User: Which surface does the binder cover on this target, a lysozyme inhibitor LprI family protein from the Rhizobium/Agrobacterium group?

Target: MKRALPAAAGFVLLGFSLPTGAAAQQPVFNCDNPEQQQAMNYCAGVAYGRADRELNRVYRQAMAWAREQDADWQDTDEGKVGAVTALKKAQRGWIDYRDGQCDAYGFQARGGSMEPQLVADCMTDLTKKRTEELHALFEDKGR

Starting 64-residue minibinder: MKSIEELLKEFDEAYEKYKKKDDDVFYTIKSTFERFLKYEDKGYSPNRELLEYLFDQFLLDLEE

Predicted starting complex, target first:
């Protein structure tokens, strides 16, 4: 009696997929020189998405720094504010600020098709500035 | 064709699945997703395609 000893096949974890990191998604429009408002709105959103990804990368680094600060000081049991809690509060407040400020900025084109572009452009600018602020918290100066 | 509501539901499901890693990171992306829904395109922006692009970028953040 034969056994299916090809059971060795199970091992092949061929279930893996090879994600192509940087090329996971291409924009619908070519954003090198958009000439229609629809393309400009889309490309402004893409630019914001890129700025947001860089912010998130830097925020993870800032959070790692904040966790180290709390591990060093260990004084939150005394009712003092820890670095992690402060950073989360700051980030959530900044998101509300960004949203309100950029909604107000977009009013320059309220009623027109350009409003989404102005909102996204504002969000991109504020997000890049926030990324610099976060980087400054933990940047190793004077190496 | 998926509606905007279906895309938002898929976003929320992915967020719940992965949020324990980087809760505040995904809060910014979710806020953006919801805001662009408010600017629903009246023929000037393909909000659906932008929302799908942003969703894919969100998933890339999870892979580290």
């Amino acid at each position: 009696m034969k056994r299916a000893l090809p059971a060795a096949a199970g091992f092949v974890l061929l279930g893996f997929s090879l994600p192509t990191g940087a090329a996971a998604q291409q924009p619908v429009f070519n954003c090198d020189n958009p000439e229609q408002q629809q393309a400009m709105n889309y490309c402004a959103g893409v630019a914001y998405g890129r700025a947001d990804r860089e912010l998130n990368r830097v925020y993870r680094q800032a959070m790692a720094w904040a966790r180290e600060q709390d591990a060093d000081w260990q004084d939150t049991d005394e009712g003092k504010v820890g670095a992690v809690t402060a950073l989360k509060k700051a980030q959530r407040g900044w998101i509300d600020y960004r949203d309100g400020q950029c909604d107000a900025y977009g009013f320059q084109a309220r009623g027109g098709s350009m409003e989404p572009q102005l909102v996204a452009d504002c969000m991109t600018d504020l997000t890049k500035k926030r990324t610099e602020e976060l980087h400054a918290l933990f940047e190793d100066k004077g190496r | 064709m998926k509606s905007i509501e279906e895309l938002l539901k898929e976003f929320d499901e992915a967020y719940e699945k992965y949020k324990k890693k980087d809760d505040d990171v995904f809060y910014t992306i979710k806020s953006t997703f919801e805001r662009f829904l408010k600017y629903e395109d009246k023929g000037y922006s393909p909000n659906r395609e932008l929302l799908e692009y942003l969703f894919d970028q969100f998933l890339l953040d999870l892979e580290e």

Reply: A mostly helical face, running from target Gln38 to Arg60 and from Gln91 to Met123, including a short loop. All structures and binding outcomes here are computed, not measured.

User: Is S45T+Y53M+Q57Y tolerated without loss of predicted affinity?

Reply: No, predicted affinity drops. Neither this design nor the start settles into a reliable pose, so contacts cannot explain why. The start remains the baseline.

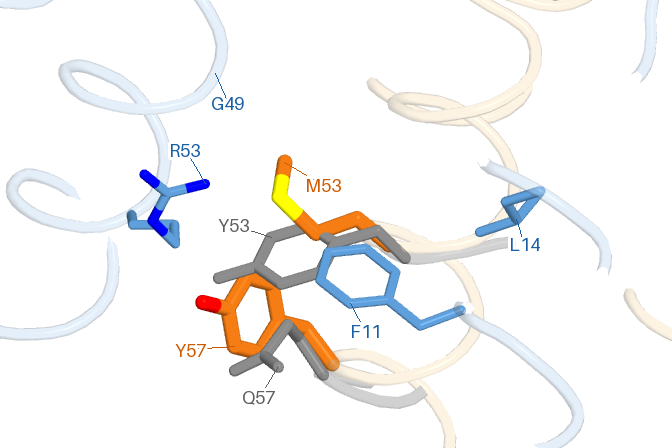
Y53M+Q57Y near target Gly49 and Arg53, with the old binder overlaid on the new pose (old side chains gray, new orange, target residues blue). In every panel, a dashed line is a polar contact in that particular model; only those that persist from model to model count as bonds in the text.

User: Does D24E+I29R+Q57L hold the target more tightly?

Reply: Seemingly yes, in the model, making it the baseline. A credible pose emerges. In the binder's second helix, Glu24 hydrogen-bonds to target Tyr59 and forms a salt bridge with Arg92, while Arg29 pairs with target Asp52. In the third helix, Leu57 rests against target Gly49 and Arg53. Complementary charges may help align the helices.

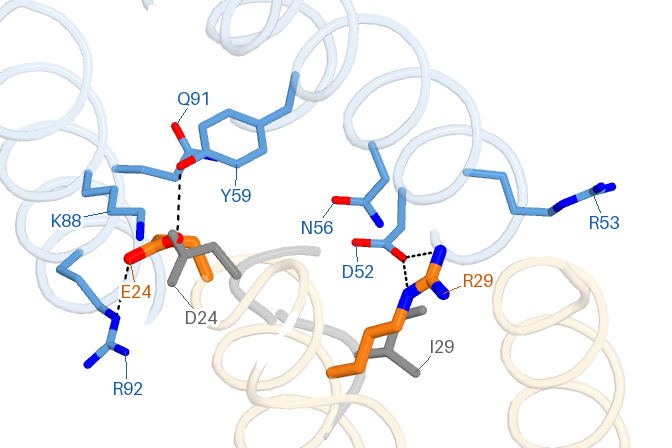
D24E+I29R beside target Asp52, Tyr59 and Arg92.

User: Can T32P+Y39F be regarded as beneficial?

Reply: No, it is predicted to be inconsequential and is not kept. Pro32 gives up threonine's hydrogen bond to target Tyr48 but touches Met123. Phe39 adds target Val119 to its Glu115 and Pro116 contacts, while binder Tyr27 loses Ile95 and Asp96. Gains and losses may cancel.

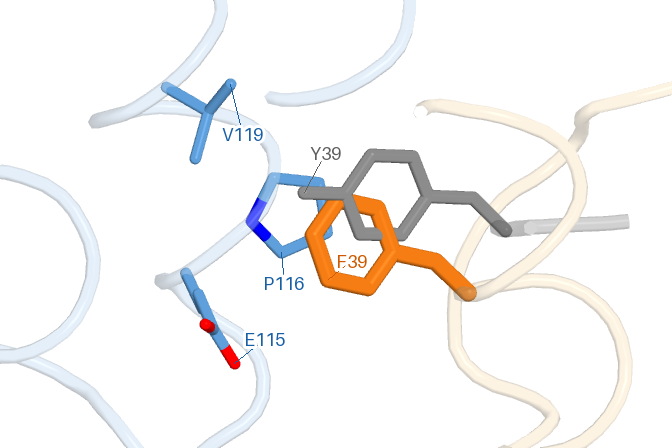
Y39F beside target Glu115, Pro116 and Val119.

User: Quick check on R35H+Y39F+D61E: gain, loss, or wash?

Reply: A predicted wash, so the baseline stands. His35 trades arginine's salt bridges to target Asp99 and Asp103 for packing and an Asp103 hydrogen bond. Phe39 again reaches target Val119, while Glu61 only grazes target Arg53, where aspartate made a salt bridge.

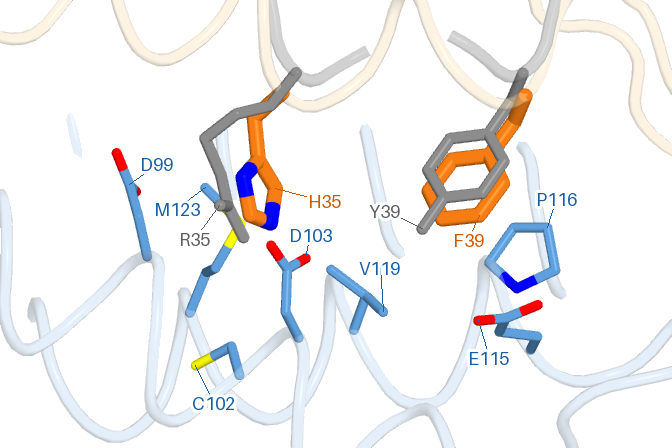
R35H+Y39F near target Asp99, Asp103 and Val119.

User: How does E24R+F36M alter recognition of the target?

Reply: Predicted recognition worsens sharply, and no dependable pose remains. Arginine may be repelled by target Lys88 and Arg92, where Glu24 sat, but the change also removes binder Phe36's ring from target Ala120 and Met123. Both are discarded.

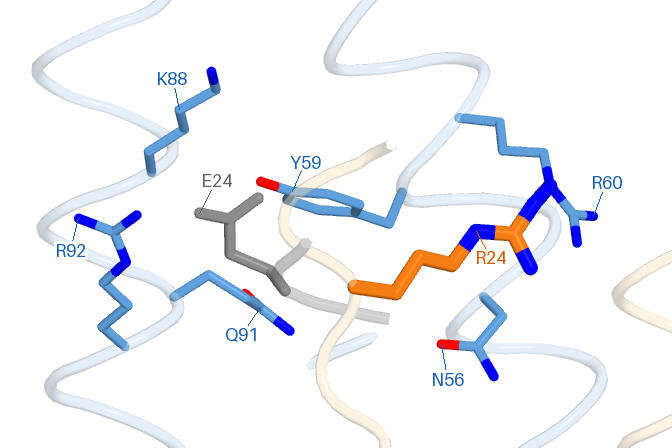
E24R near target Tyr59, Lys88 and Arg92.

User: Is E24M+R35H+L54I tolerated?

Reply: No, predicted affinity falls and the pose becomes uncertain, so the baseline stays. Binder Leu54 only brushed the target, whereas Glu24 and Arg35 both made salt bridges. Removing those charges together may be the cost.

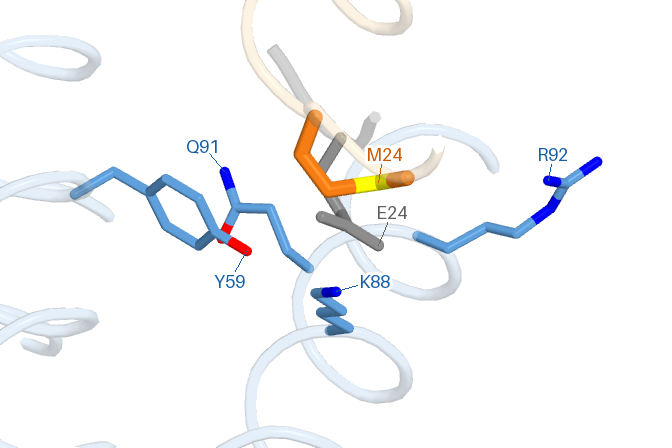
E24M near target Tyr59, Gln91 and Arg92.

User: Does T28S+R35K+L60E grip more tightly?

Reply: Yes, far more tightly by prediction, and it becomes the baseline. Ser28 stays against target Ile95 and gains a hydrogen bond to Arg98. Lys35 loses arginine's salt bridge to target Asp99, but keeps the bond to its backbone and the Asp103 bridge, and adds Val119 and Met123. Lysine's flexible carbon chain plausibly suits this border between acidic and nonpolar surfaces. Glu60, replacing a leucine that grazed target Arg53, has no lasting contact. Individual contributions are unresolved.

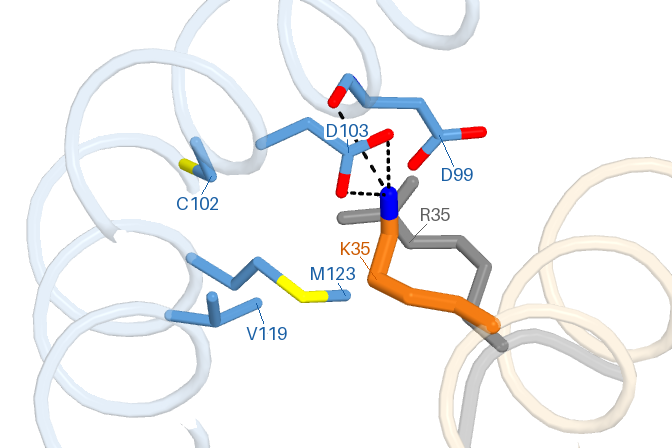
R35K among target Asp99, Asp103, Val119 and Met123.

User: Is V25I+L50I+L57A beneficial?

Reply: No, its predicted effect is negligible, and it is set aside. Ile25 additionally reaches target Arg60, Ile50 exchanges target Gly45 for Asn41 while retaining Tyr42, and Ala57 loses leucine's packing on target Gly49 and Arg53. These nonpolar swaps may offset one another.

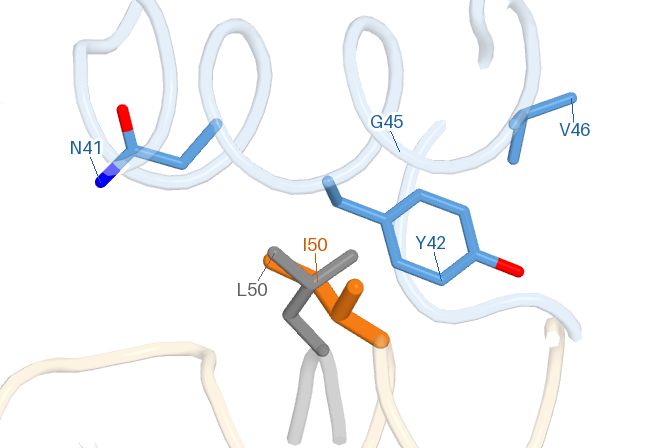
L50I near target Asn41, Tyr42 and Gly45.

User: K35Q+F58N: gain, loss, or wash?

Reply: A predicted loss, leaving the baseline in place. Neutral Gln35 keeps only a hydrogen bond to target Asp103, without lysine's salt bridge or packing. Asn58 loses the contact phenylalanine made with target Asp52. Either could be responsible.

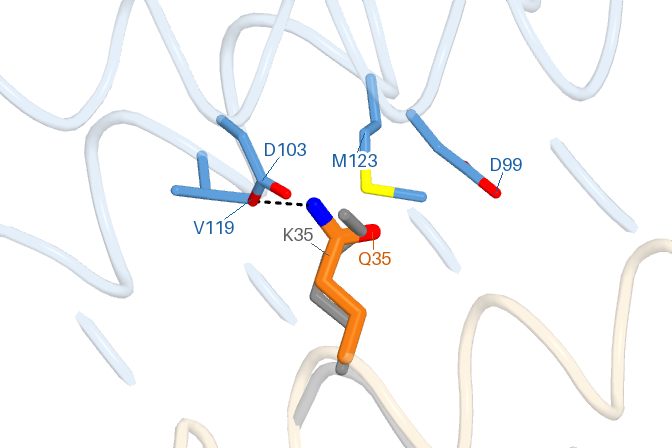
K35Q near target Asp99, Asp103 and Met123.

User: How does E24A+Y39F affect recognition?

Reply: Predicted recognition improves, giving a new baseline. Ala24 surrenders glutamate's hydrogen bond and salt bridge, yet still nestles against target Tyr59 and Gln91. Phe39 adds target Val119. A small residue may fit position 24 more easily, and a ring without a hydroxyl may suit valine, though earlier designs containing Y39F only broke even.

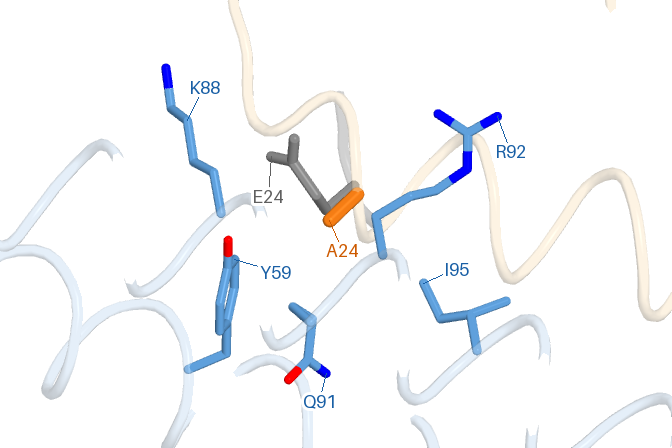
E24A beside target Tyr59, Gln91 and Arg92.

User: Is M1L+T32W tolerated?

Reply: No, modelled affinity declines, so it is dropped. Binder position 1 has no stable target contact either way. Trp32 still touches target Tyr48 and Met123 but lacks threonine's hydrogen bond to Tyr48. Proline also lacked it in a design that held level, so bulk may matter more.

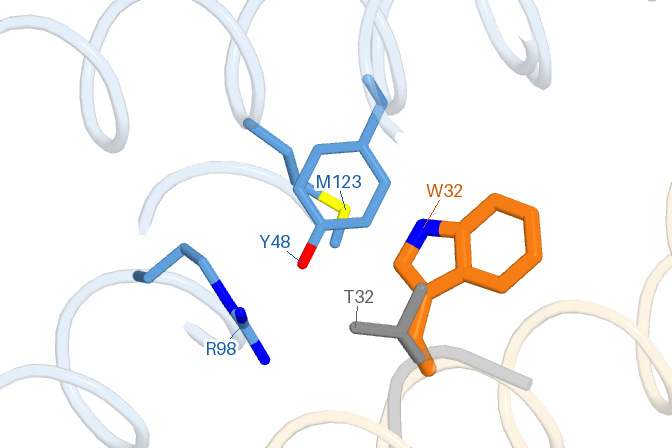
T32W near target Tyr48, Arg98 and Met123.

User: Does F39H+F58L+D61N hold on more tightly?

Reply: Seemingly not; its predicted grip loosens, and the baseline stays. The pose shifts, with His39 retaining target Glu115 but losing Pro116 and Val119, perhaps because histidine is too polar. Leu58 leaves target Asp52, and Asn61 loses aspartate's contacts with target Arg53 and Asn56.

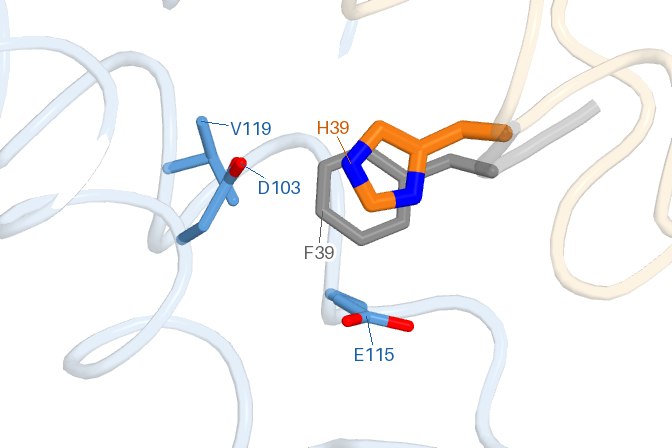
F39H near target Glu115 and Val119, with the old binder overlaid on the new pose.

User: Can A24V+Y27R+E49I be considered beneficial?

Reply: No, it is predicted to be detrimental and is not adopted. Val24 moves from target Tyr59 toward Lys88 and Arg92. Arg27 pairs with target Asp96, but loses tyrosine's packing on Arg92 and Ile95 and brings positive charge close to Arg92, a likely penalty. Ile49 touches target Tyr42, as glutamate did.

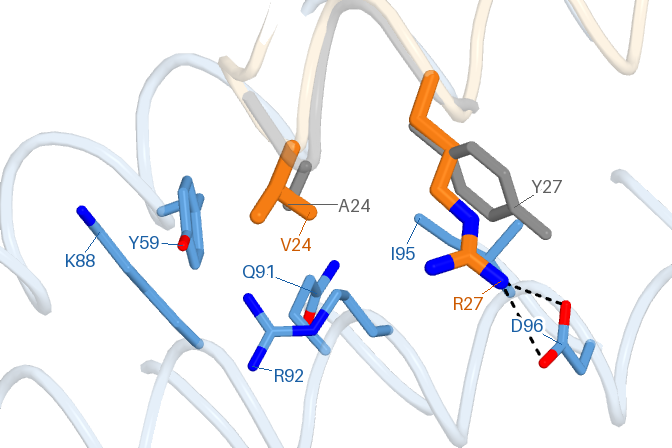
A24V+Y27R near target Tyr59, Arg92, Ile95 and Asp96.

User: Gain, loss, or wash for F39L+Y53R?

Reply: A predicted loss, so the baseline holds. Leu39 touches the same target residues as phenylalanine. Arg53 on the binder gives up tyrosine's packing on target Val46 and approaches target Arg50, making repulsion the more visible suspect.

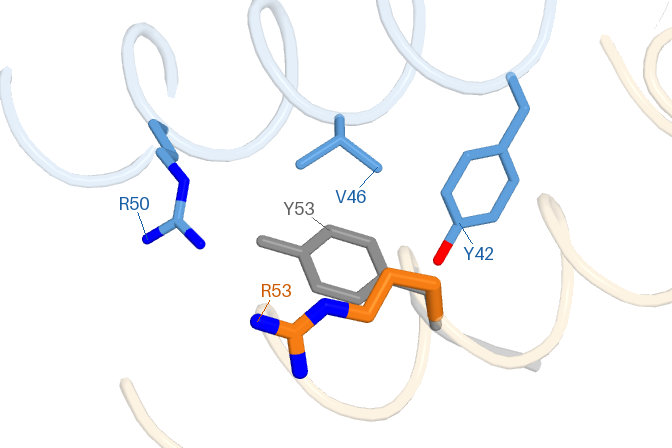
Y53R near target Val46 and Arg50.

User: How does A24L+R29S+K42Y alter recognition?

Reply: Predicted recognition deteriorates greatly, the pose moves, and the design is discarded. Leu24 loses target Tyr59, as valine did, and Ser29 cannot replace arginine's salt bridge to target Asp52. Tyr42 on the binder removes a positive charge near target Arg110 but finds no steady partner.

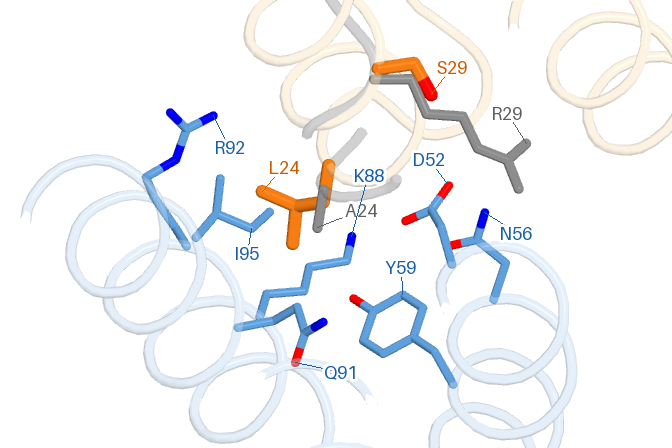
A24L+R29S near target Asp52, Tyr59 and Arg92.

User: Is Y27Q+K35H tolerated?

Reply: No, computed affinity falls, and the baseline is unchanged. Gln27 hydrogen-bonds to target Arg92 but loses tyrosine's packing and Asp96 bond. His35 hydrogen-bonds to target Asp103, without lysine's salt bridge or reach to Val119 and Met123. Polar bonds alone apparently do not compensate.

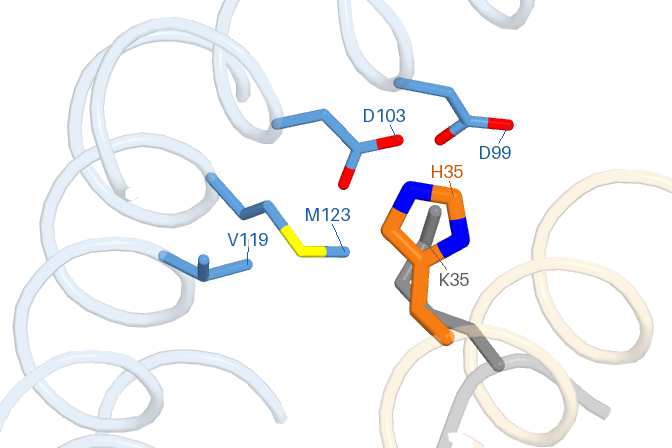
K35H near target Asp99, Asp103 and Val119.

User: Does V25N+S31R hold the target more tightly?

Reply: Seemingly yes, by prediction, and both changes are carried forward. Asn25 touches target Asn56, as valine did. Arg31 replaces serine's hydrogen bond to target Asp99 with packing and a salt bridge, and binder Asp61 gains a bridge to target Arg53. Extra positive charge at the acidic patch is a plausible explanation, though it is not isolated.

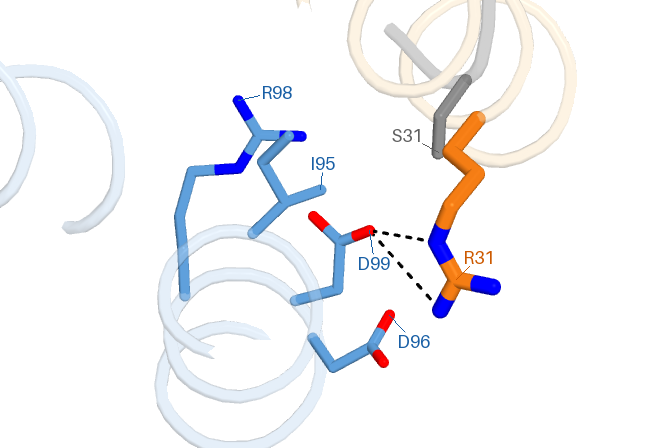
S31R near target Asp96 and Asp99.

User: Is K20D+A24E beneficial?

Reply: No, it is predicted to be strongly detrimental and is not kept. Binder position 20 has no steady target contact before or after. Glu24 restores the salt bridge to target Arg92, while binder Arg31, Lys35 and Phe58 lose some packing. Glutamate featured in earlier improved designs, and these contacts do not clearly explain so large a drop.

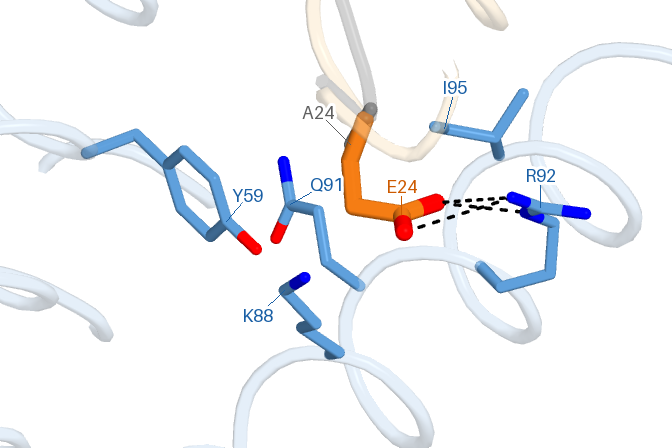
A24E near target Tyr59, Lys88 and Arg92.

User: Which design is best overall, and what does this target want?

Reply: The best is the baseline that includes V25N+S31R, predicted to bind far better than the start, with a confidently modelled interface.

Final sequence: MKSIEELLKEFDEAYEKYKKKDDANFYSRKRTFEKFLKFEDKGYSPNRELLEYLFDLFLEDLEE

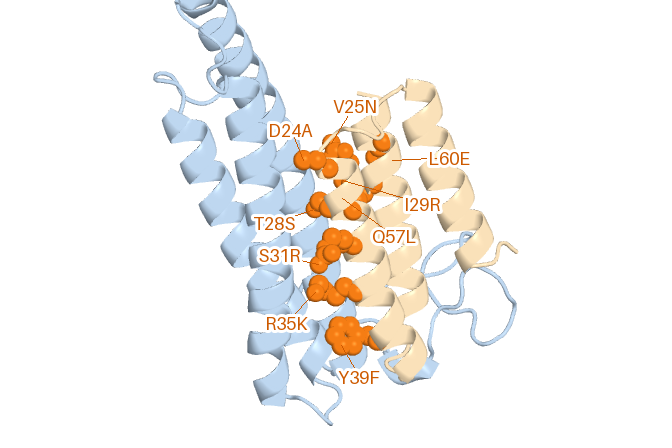
The final complex, with the target pale blue, the binder pale orange and side chains that differ from the start as orange spheres.

Reply: Along the binder's second helix, the predictions favor positive side chains facing target acids: Arg29 at Asp52, Arg31 at Asp99 and Lys35 at Asp103. They favor small residues between them, with binder Ser28 bonding to target Arg98 and Thr32 to Tyr48, and little bulk at position 24, where alanine meets target Tyr59 and Gln91. Binder rings supply packing: Tyr27 on target Arg92 and Ile95, Phe36 on Met123, and Phe39 on Pro116 and Val119.

On the third helix, they favor binder Leu50 and Tyr53 around target Val46, with acidic Glu60 and Asp61, followed by terminal Glu64, facing target Arg53.

Since changes came in groups, these preferences are inferences. The predictions argue against arginine at binder positions 24, 27 or 53, near the target's own positive charges, and against bulk at 32, a neutral replacement for Lys35, or histidine in place of Phe39.